Engineer: The target is small ribosomal subunit protein uS17 from the Parcubacteria group.

Target sequence: MTKEKEKKDNNQVESGQTRLRLLQGKVVGGKMSKTVVVLVNRFKQHPKYKKRYLISKKYKAHNESGQYEVGDRVIIKECRPMSRDKKWIVVEKR

Starting binder: PSEEEIEEKEEELKEEIISLFEFLLELLEESNSYDEMEDLLENLRFEIMYDFEEYEELKEFIKELKKELDKEFEYMYELVDKIYEKKQNQ

The two are predicted to dock like this:
Amino acid sequence: MTKEKEKKDNNQVESGQTRLRLLQGKVVGGKMSKTVVVLVNRFKQHPKYKKRYLISKKYKAHNESGQYEVGDRVIIKECRPMSRDKKWIVVEKR
Amino acid sequence: PSEEEIEEKEEELKEEIISLFEFLLELLEESNSYDEMEDLLENLRFEIMYDFEEYEELKEFIKELKKELDKEFEYMYELVDKIYEKKQNQ
């Protein structure tokens, strides 16, 4: 494939490895039950034109204590699915 | 891998990082929000520092590069303050 900046997605080994992915983003929503929505920005480069661009993706992350609010910069860690759509947990505020 | 191949990869990585910082500066100049500027800076710092682990063959080079990058990011935090202040005075 191209040399796009997708390294963060490719750094994860999901089958049998101990290392789980970490992503950093900002809480943009999630007044849901112990769940926050985290916006993660990634730096990418177009393979043909070599122009760089920013791409954003939202992740649902578990907020066990309810302590993380909109505006917080957080690190989320990939975890065993807690529900069908929740595979991340907030582990730290930056 | 030969010493020459390792040196080529090291140079490619340096050029990649420089290109990312140049792009970051473009984004900072276009932004009007201090929080957005800090988020951009923090996101790039995290991507660079965390993703370096896939370069196992450059392990020692990466260790030294991280030290230099920590200093560069401290400078970039100061630069964000200056860029924001200039925008507020316009």

Analyst: All structures and outcomes here come from a prediction model and may not reflect real binding.

Engineer: The first trial mutates the binder's second helix, E to Y at position 47 and E to W at 54. Would that improve on the starting design?

Analyst: No, it's a predicted setback, with no reliable placement on the target. E47 forms a salt bridge with target R42 and a hydrogen bond to the backbone of target F43, while E54 only grazes the target. Losing E47's bonds may matter, but the mutations aren't separated.

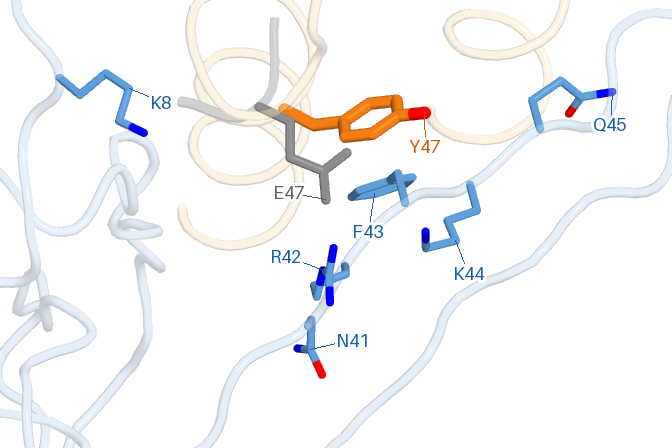
E to Y at position 47 near target R42 and F43, with the old side chain gray, the new orange and target residues blue. Dashes in these pictures mark polar contacts in a single prediction; only those that persist from model to model count as bonds in the text.

Engineer: Does N to S at position 43, in the same helix, help or hurt?

Analyst: It helps greatly in the prediction and becomes the template, the design that later mutations build on. Both side chains only brush target Q24, N41 and F43, and binder E53 loses its salt bridge to target R19, so contacts don't explain the gain. Perhaps a smaller residue lets the helix sit closer.

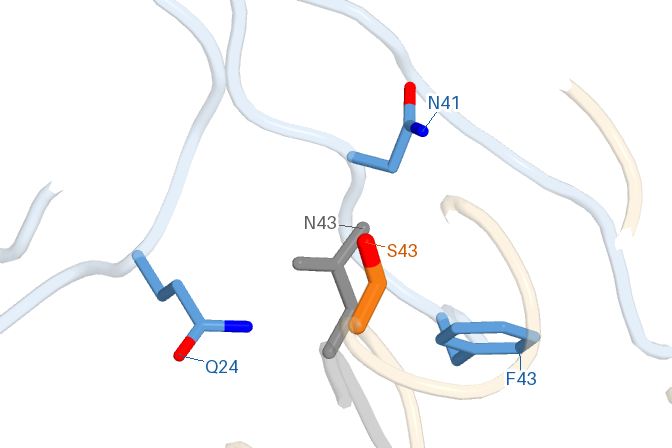
N to S at position 43, with target Q24, N41 and F43.

Engineer: Is binding improved by S to A at position 19 with L to N at 40?

Analyst: No, predicted binding declines sharply, and the pose becomes uncertain. In the first helix, alanine cannot keep S19's hydrogen bond to target R52. In the second, polar asparagine replaces a leucine resting against target L54.

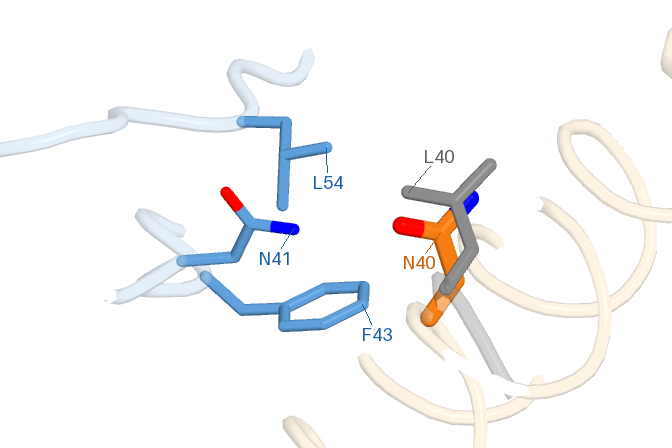
L to N at position 40, with target N41, F43 and L54.

Engineer: Would S to G at position 19 alone make a better template?

Analyst: No, it's a lateral change in the model. Glycine gives up the hydrogen bond and hardly reaches target R52. That bond seems dispensable, which casts suspicion on position 40 in the previous trial.

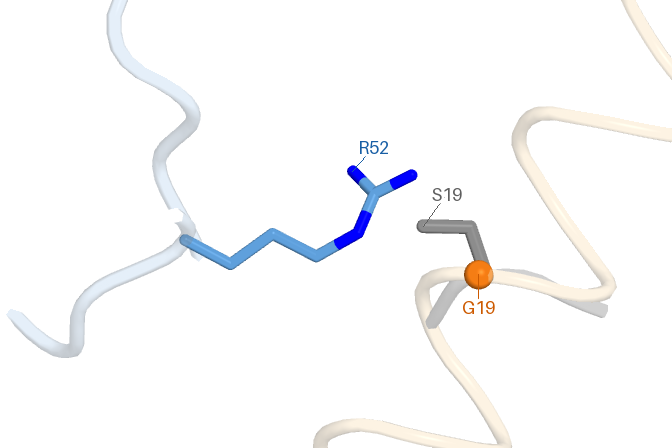
S to G at position 19, with target R52.

Engineer: Do E to K at position 42 and F to H at 46 help or hurt?

Analyst: They hurt badly, by prediction, leaving no dependable pose. E42 lies against target R73 and makes a backbone hydrogen bond to target Q24. F46 covers target L22, L23, Q24 and I75. Lysine may repel the arginine, and histidine probably suits that largely greasy patch less well.

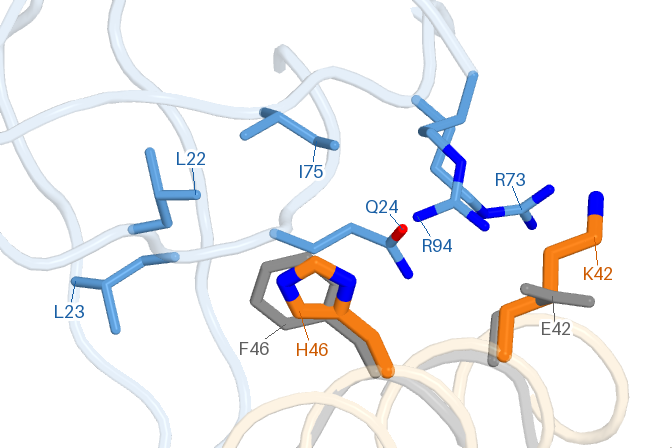
E to K at position 42 and F to H at 46, overlaid on the earlier pose, with target L22, Q24, R73 and I75.

Engineer: Does binding improve with F to H at position 23 and L to I at 25, both in the first helix?

Analyst: No, computed binding falls steeply. F23 nestles against target F43, R52 and Y53, whereas histidine keeps only F43, which binder L27 now also touches. Neither residue at 25 has a lasting target contact, so losing the larger, nonpolar ring is the likelier cause.

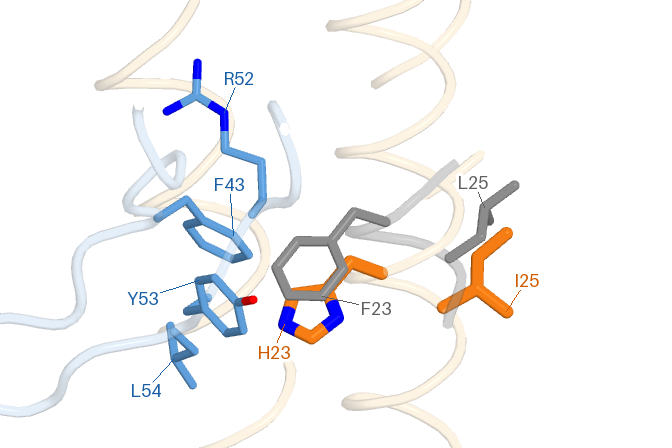
F to H at position 23 and L to I at 25, with target F43, R52 and Y53.

Engineer: Would L to D at position 20 with E to S at 42 be an upgrade?

Analyst: No, the model sees a setback. D20 trades leucine's packing on target R52 for a salt bridge. S42 keeps the contacts with target Q24 and R73 and adds a hydrogen bond to Q24, while binder D35 pairs with target K26. These extra polar contacts don't explain the decline, though they may not repay the lost packing.

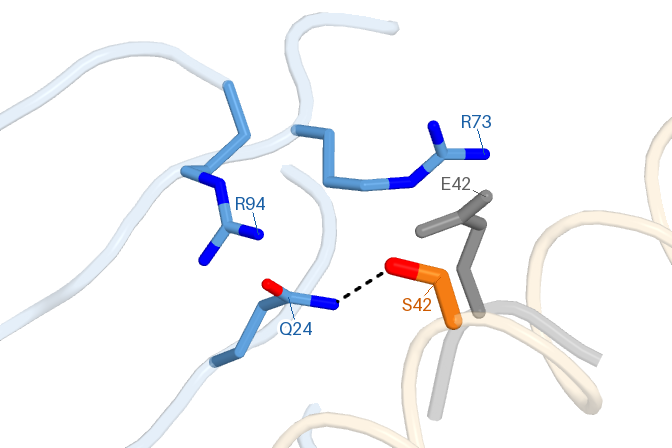
E to S at position 42, with target Q24, R73 and R94.

Engineer: Do E to Q at position 47 and Y to E at 50 help or hurt?

Analyst: They're predicted to help, and both enter the template. Q47 keeps the hydrogen bond to target F43's backbone and lies against target R42 and F43. Y50 has no steady contact in the outgoing template, but E50 forms a salt bridge with target R19 and packs against target L22. Elsewhere, binder E22 pairs with target R52, L20 shifts from R52 to F43, and L40 leaves target L54. Neither mutation can take sole credit.

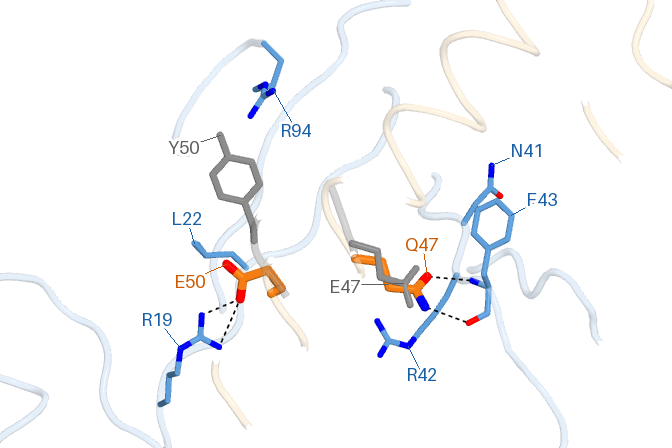
E to Q at position 47 and Y to E at 50, with target R19, L22, R42 and F43.

Engineer: Is binding better with S to N at position 43 and D to V at 51?

Analyst: No, it's expected to be much weaker, with no settled pose. This reverses the earlier favorable mutation and removes D51's salt bridge with target R42. Both could contribute.

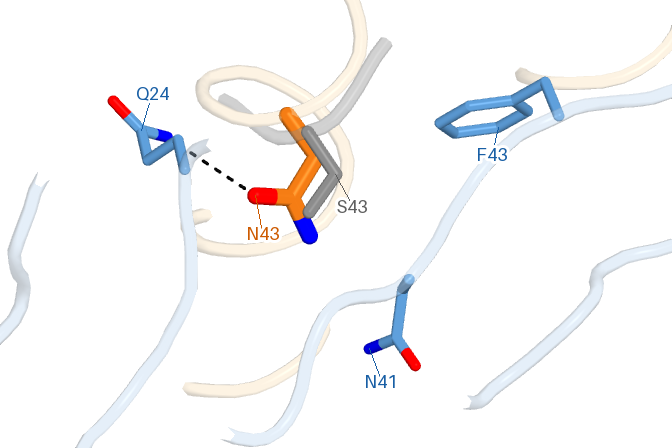
S to N at position 43, with target Q24, N41 and F43.

Engineer: Would F to S at position 46 with E to Y at 53 improve the template?

Analyst: No, that's a modelled setback. Serine only skims target L22, L23 and Q24 and misses I75, and binder E42 loses its backbone bond to Q24. Y53 leans on target R19 just as E53 does, so the uncovered hydrophobic patch probably explains the loss.

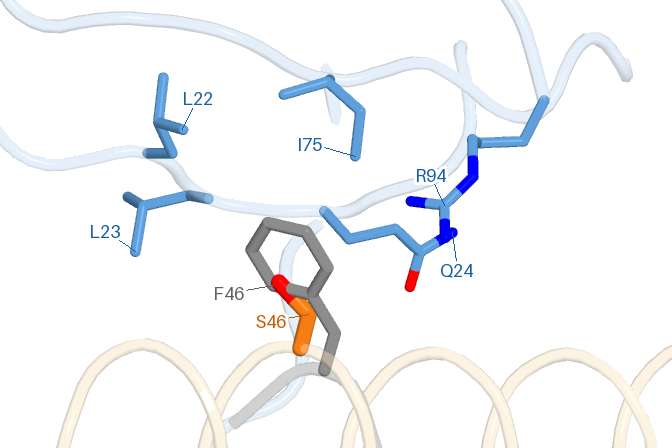
F to S at position 46, with target L22, L23, Q24 and I75.

Engineer: Do L to K at position 24 and S to R at 43 help or hurt?

Analyst: They hurt severely in the model, which cannot place the binder confidently. Binder L24 packs against target F43, and S43 sits just beside that ring. Long, positive side chains may crowd it and be repelled by this basic target.

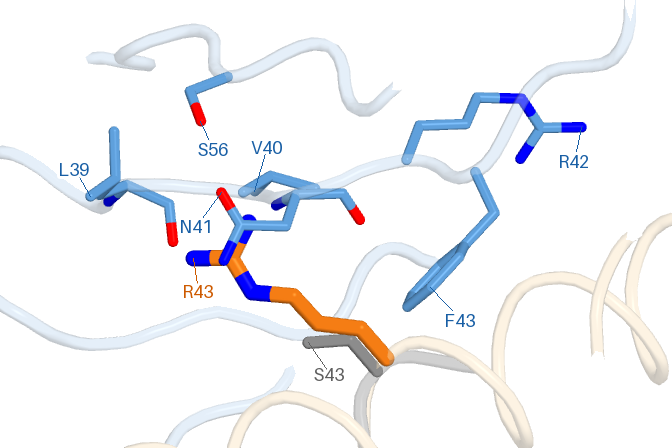
S to R at position 43, overlaid on the earlier pose, with target N41, R42 and F43.

Engineer: Does binding improve with L to F at position 27 and E to Q at 42?

Analyst: No, predicted binding drops a long way. L27 touches target F43, but the bulkier F27 meets target L54 instead. Q42 keeps the backbone bond to target Q24 but loses E42's packing on target R73 and salt bridge with target R94. Binder S19 also loses its backbone bond to target R52.

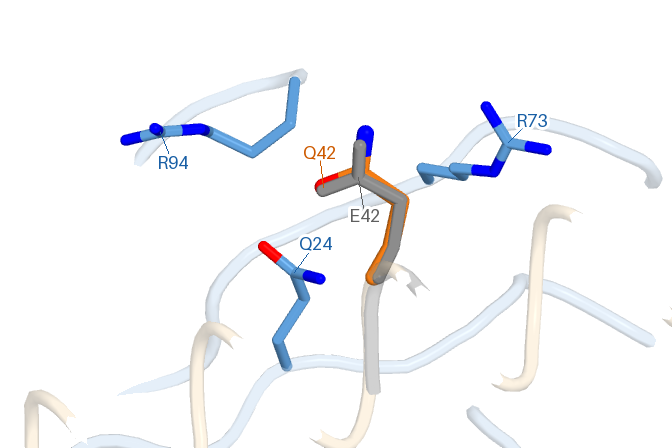
E to Q at position 42, with target Q24, R73 and R94.

Engineer: Would Q to W at position 47 with E to N at 50 be a step forward?

Analyst: No, it's a large predicted setback, without a trustworthy pose. Tryptophan replaces the glutamine bonded to target F43's backbone, and asparagine cannot form a salt bridge with target R19. Both trials with an aromatic at 47 fare poorly, though neither isolates it.

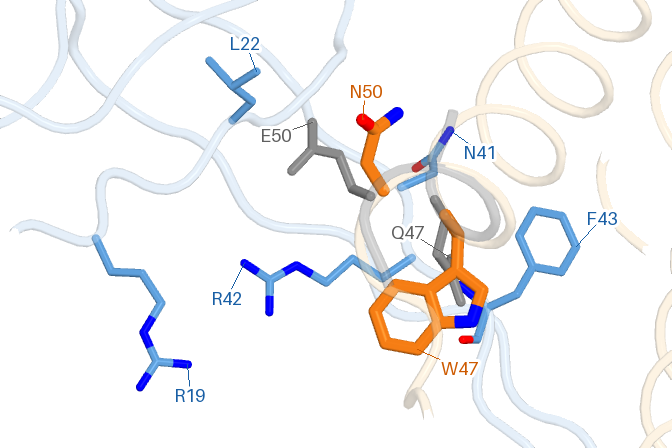
Q to W at position 47 and E to N at 50, with target R19, R42 and F43.

Engineer: Do E to Q at position 42 and E to Y at 54 help or hurt?

Analyst: Neither, by prediction, so the template stays. Q42 again lacks the salt bridge to target R94 but keeps target Q24 and R73. Unlike E54, Y54 engages the target, bonding to R19's backbone and packing against R21. Binder E50 also gains a bond to target L22's backbone. These gains may offset a loss, or Q42 may be harmless, implicating F27 earlier.

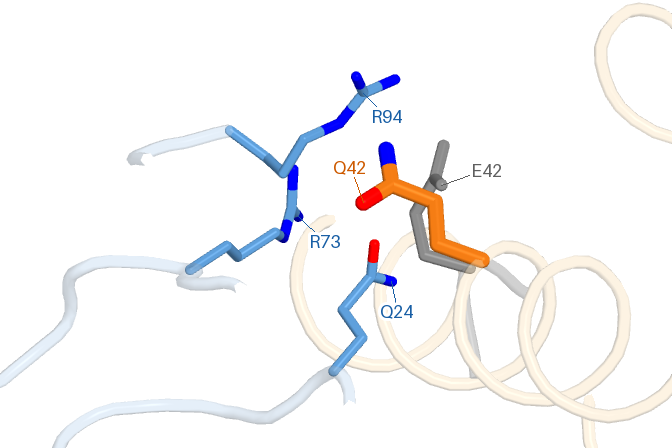
E to Q at position 42, with target Q24, R73 and R94.

Engineer: Is binding improved by D to N at position 39 with E to K at 42?

Analyst: No, computed binding declines heavily, and no clear pose emerges. D39 forms salt bridges with target K26 and R73, and E42 with target R94. Neutralizing one acid and reversing the other probably spoils the match to this positive cluster.

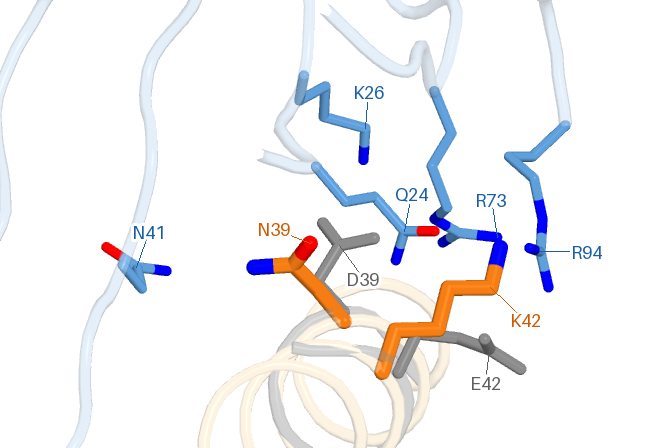
D to N at position 39 and E to K at 42, overlaid on the earlier pose, with target K26, R73 and R94.

Engineer: Would E to M at position 16 with E to D at 54 make a better template?

Analyst: Yes, it's a predicted improvement, and both are carried forward. Either residue at 16 merely grazes target Q45. D54 forms salt bridges with target R19 and R21, where E54 has no steady partner, and binder E50 gains a backbone bond to R19. The shorter acid seems better placed, although it isn't tested alone.

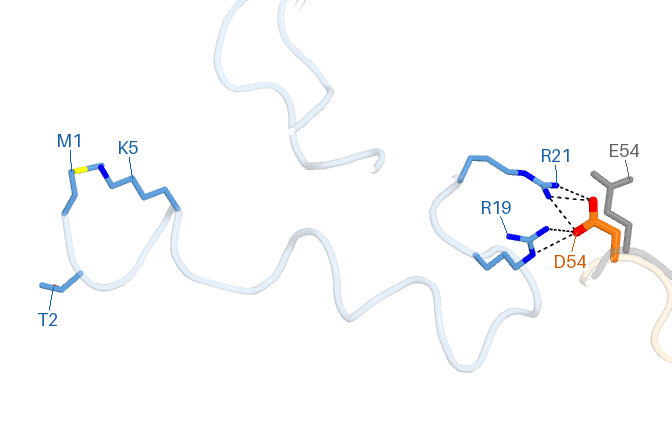
E to D at position 54, with target R19 and R21.

Engineer: Does E to R at position 50 help or hurt?

Analyst: It's expected to hurt greatly, and the model finds no convincing pose. E50 holds target R19 through a salt bridge and a backbone bond, and it packs against target L22 and bonds to its backbone. Arginine likely repels R19 instead.

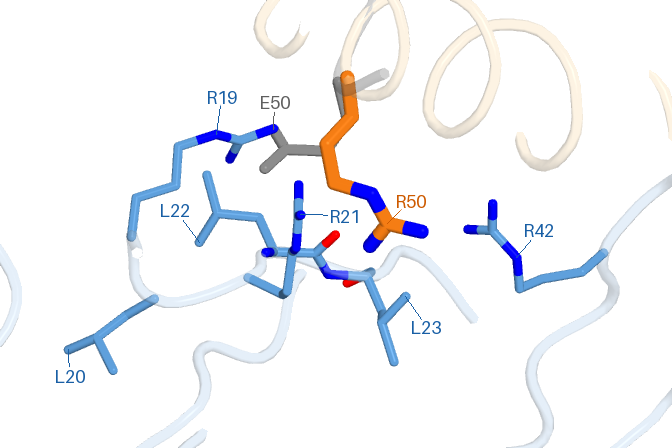
E to R at position 50, overlaid on the earlier pose, with target R19, R21 and L22.

Engineer: Which design comes out best?

Analyst: The one carrying M16, S43, Q47, E50 and D54. It has a confident modelled interface and is predicted to bind far better than the start.

Final binder: PSEEEIEEKEEELKEMIISLFEFLLELLEESNSYDEMEDLLESLRFQIMEDFEDYEELKEFIKELKKELDKEFEYMYELVDKIYEKKQNQ

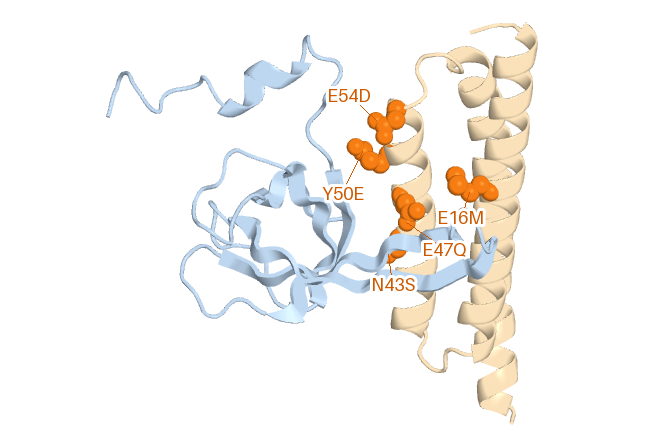
The final complex, target pale blue and binder pale orange, with side chains that differ from the start as orange spheres.

Engineer: What does this target want from a binder?

Analyst: The predictions favor hydrophobic packing surrounded by acids. Binder F46 covers the target's L22, L23 and I75 patch, while F23 and leucines 20, 24, 27 and 44 gather around target F43. Nearby, position 43 does best with a small serine, and Q47 bonds to target F43's backbone.

The acids meet the target's positive residues: binder D39 and E42 face K26, R73 and R94; E50 and D54 face R19 and R21; D51 faces R42; and E22 and E26 face R52. Position 19 appears more forgiving.

The predictions argue against positive charge at 42 or 50, smaller or polar replacements for F23 and F46, and extra bulk at 27, 43 or 47. Most of those warnings come from paired mutations, so the firmest lessons are to keep serine at 43 and avoid arginine at 50.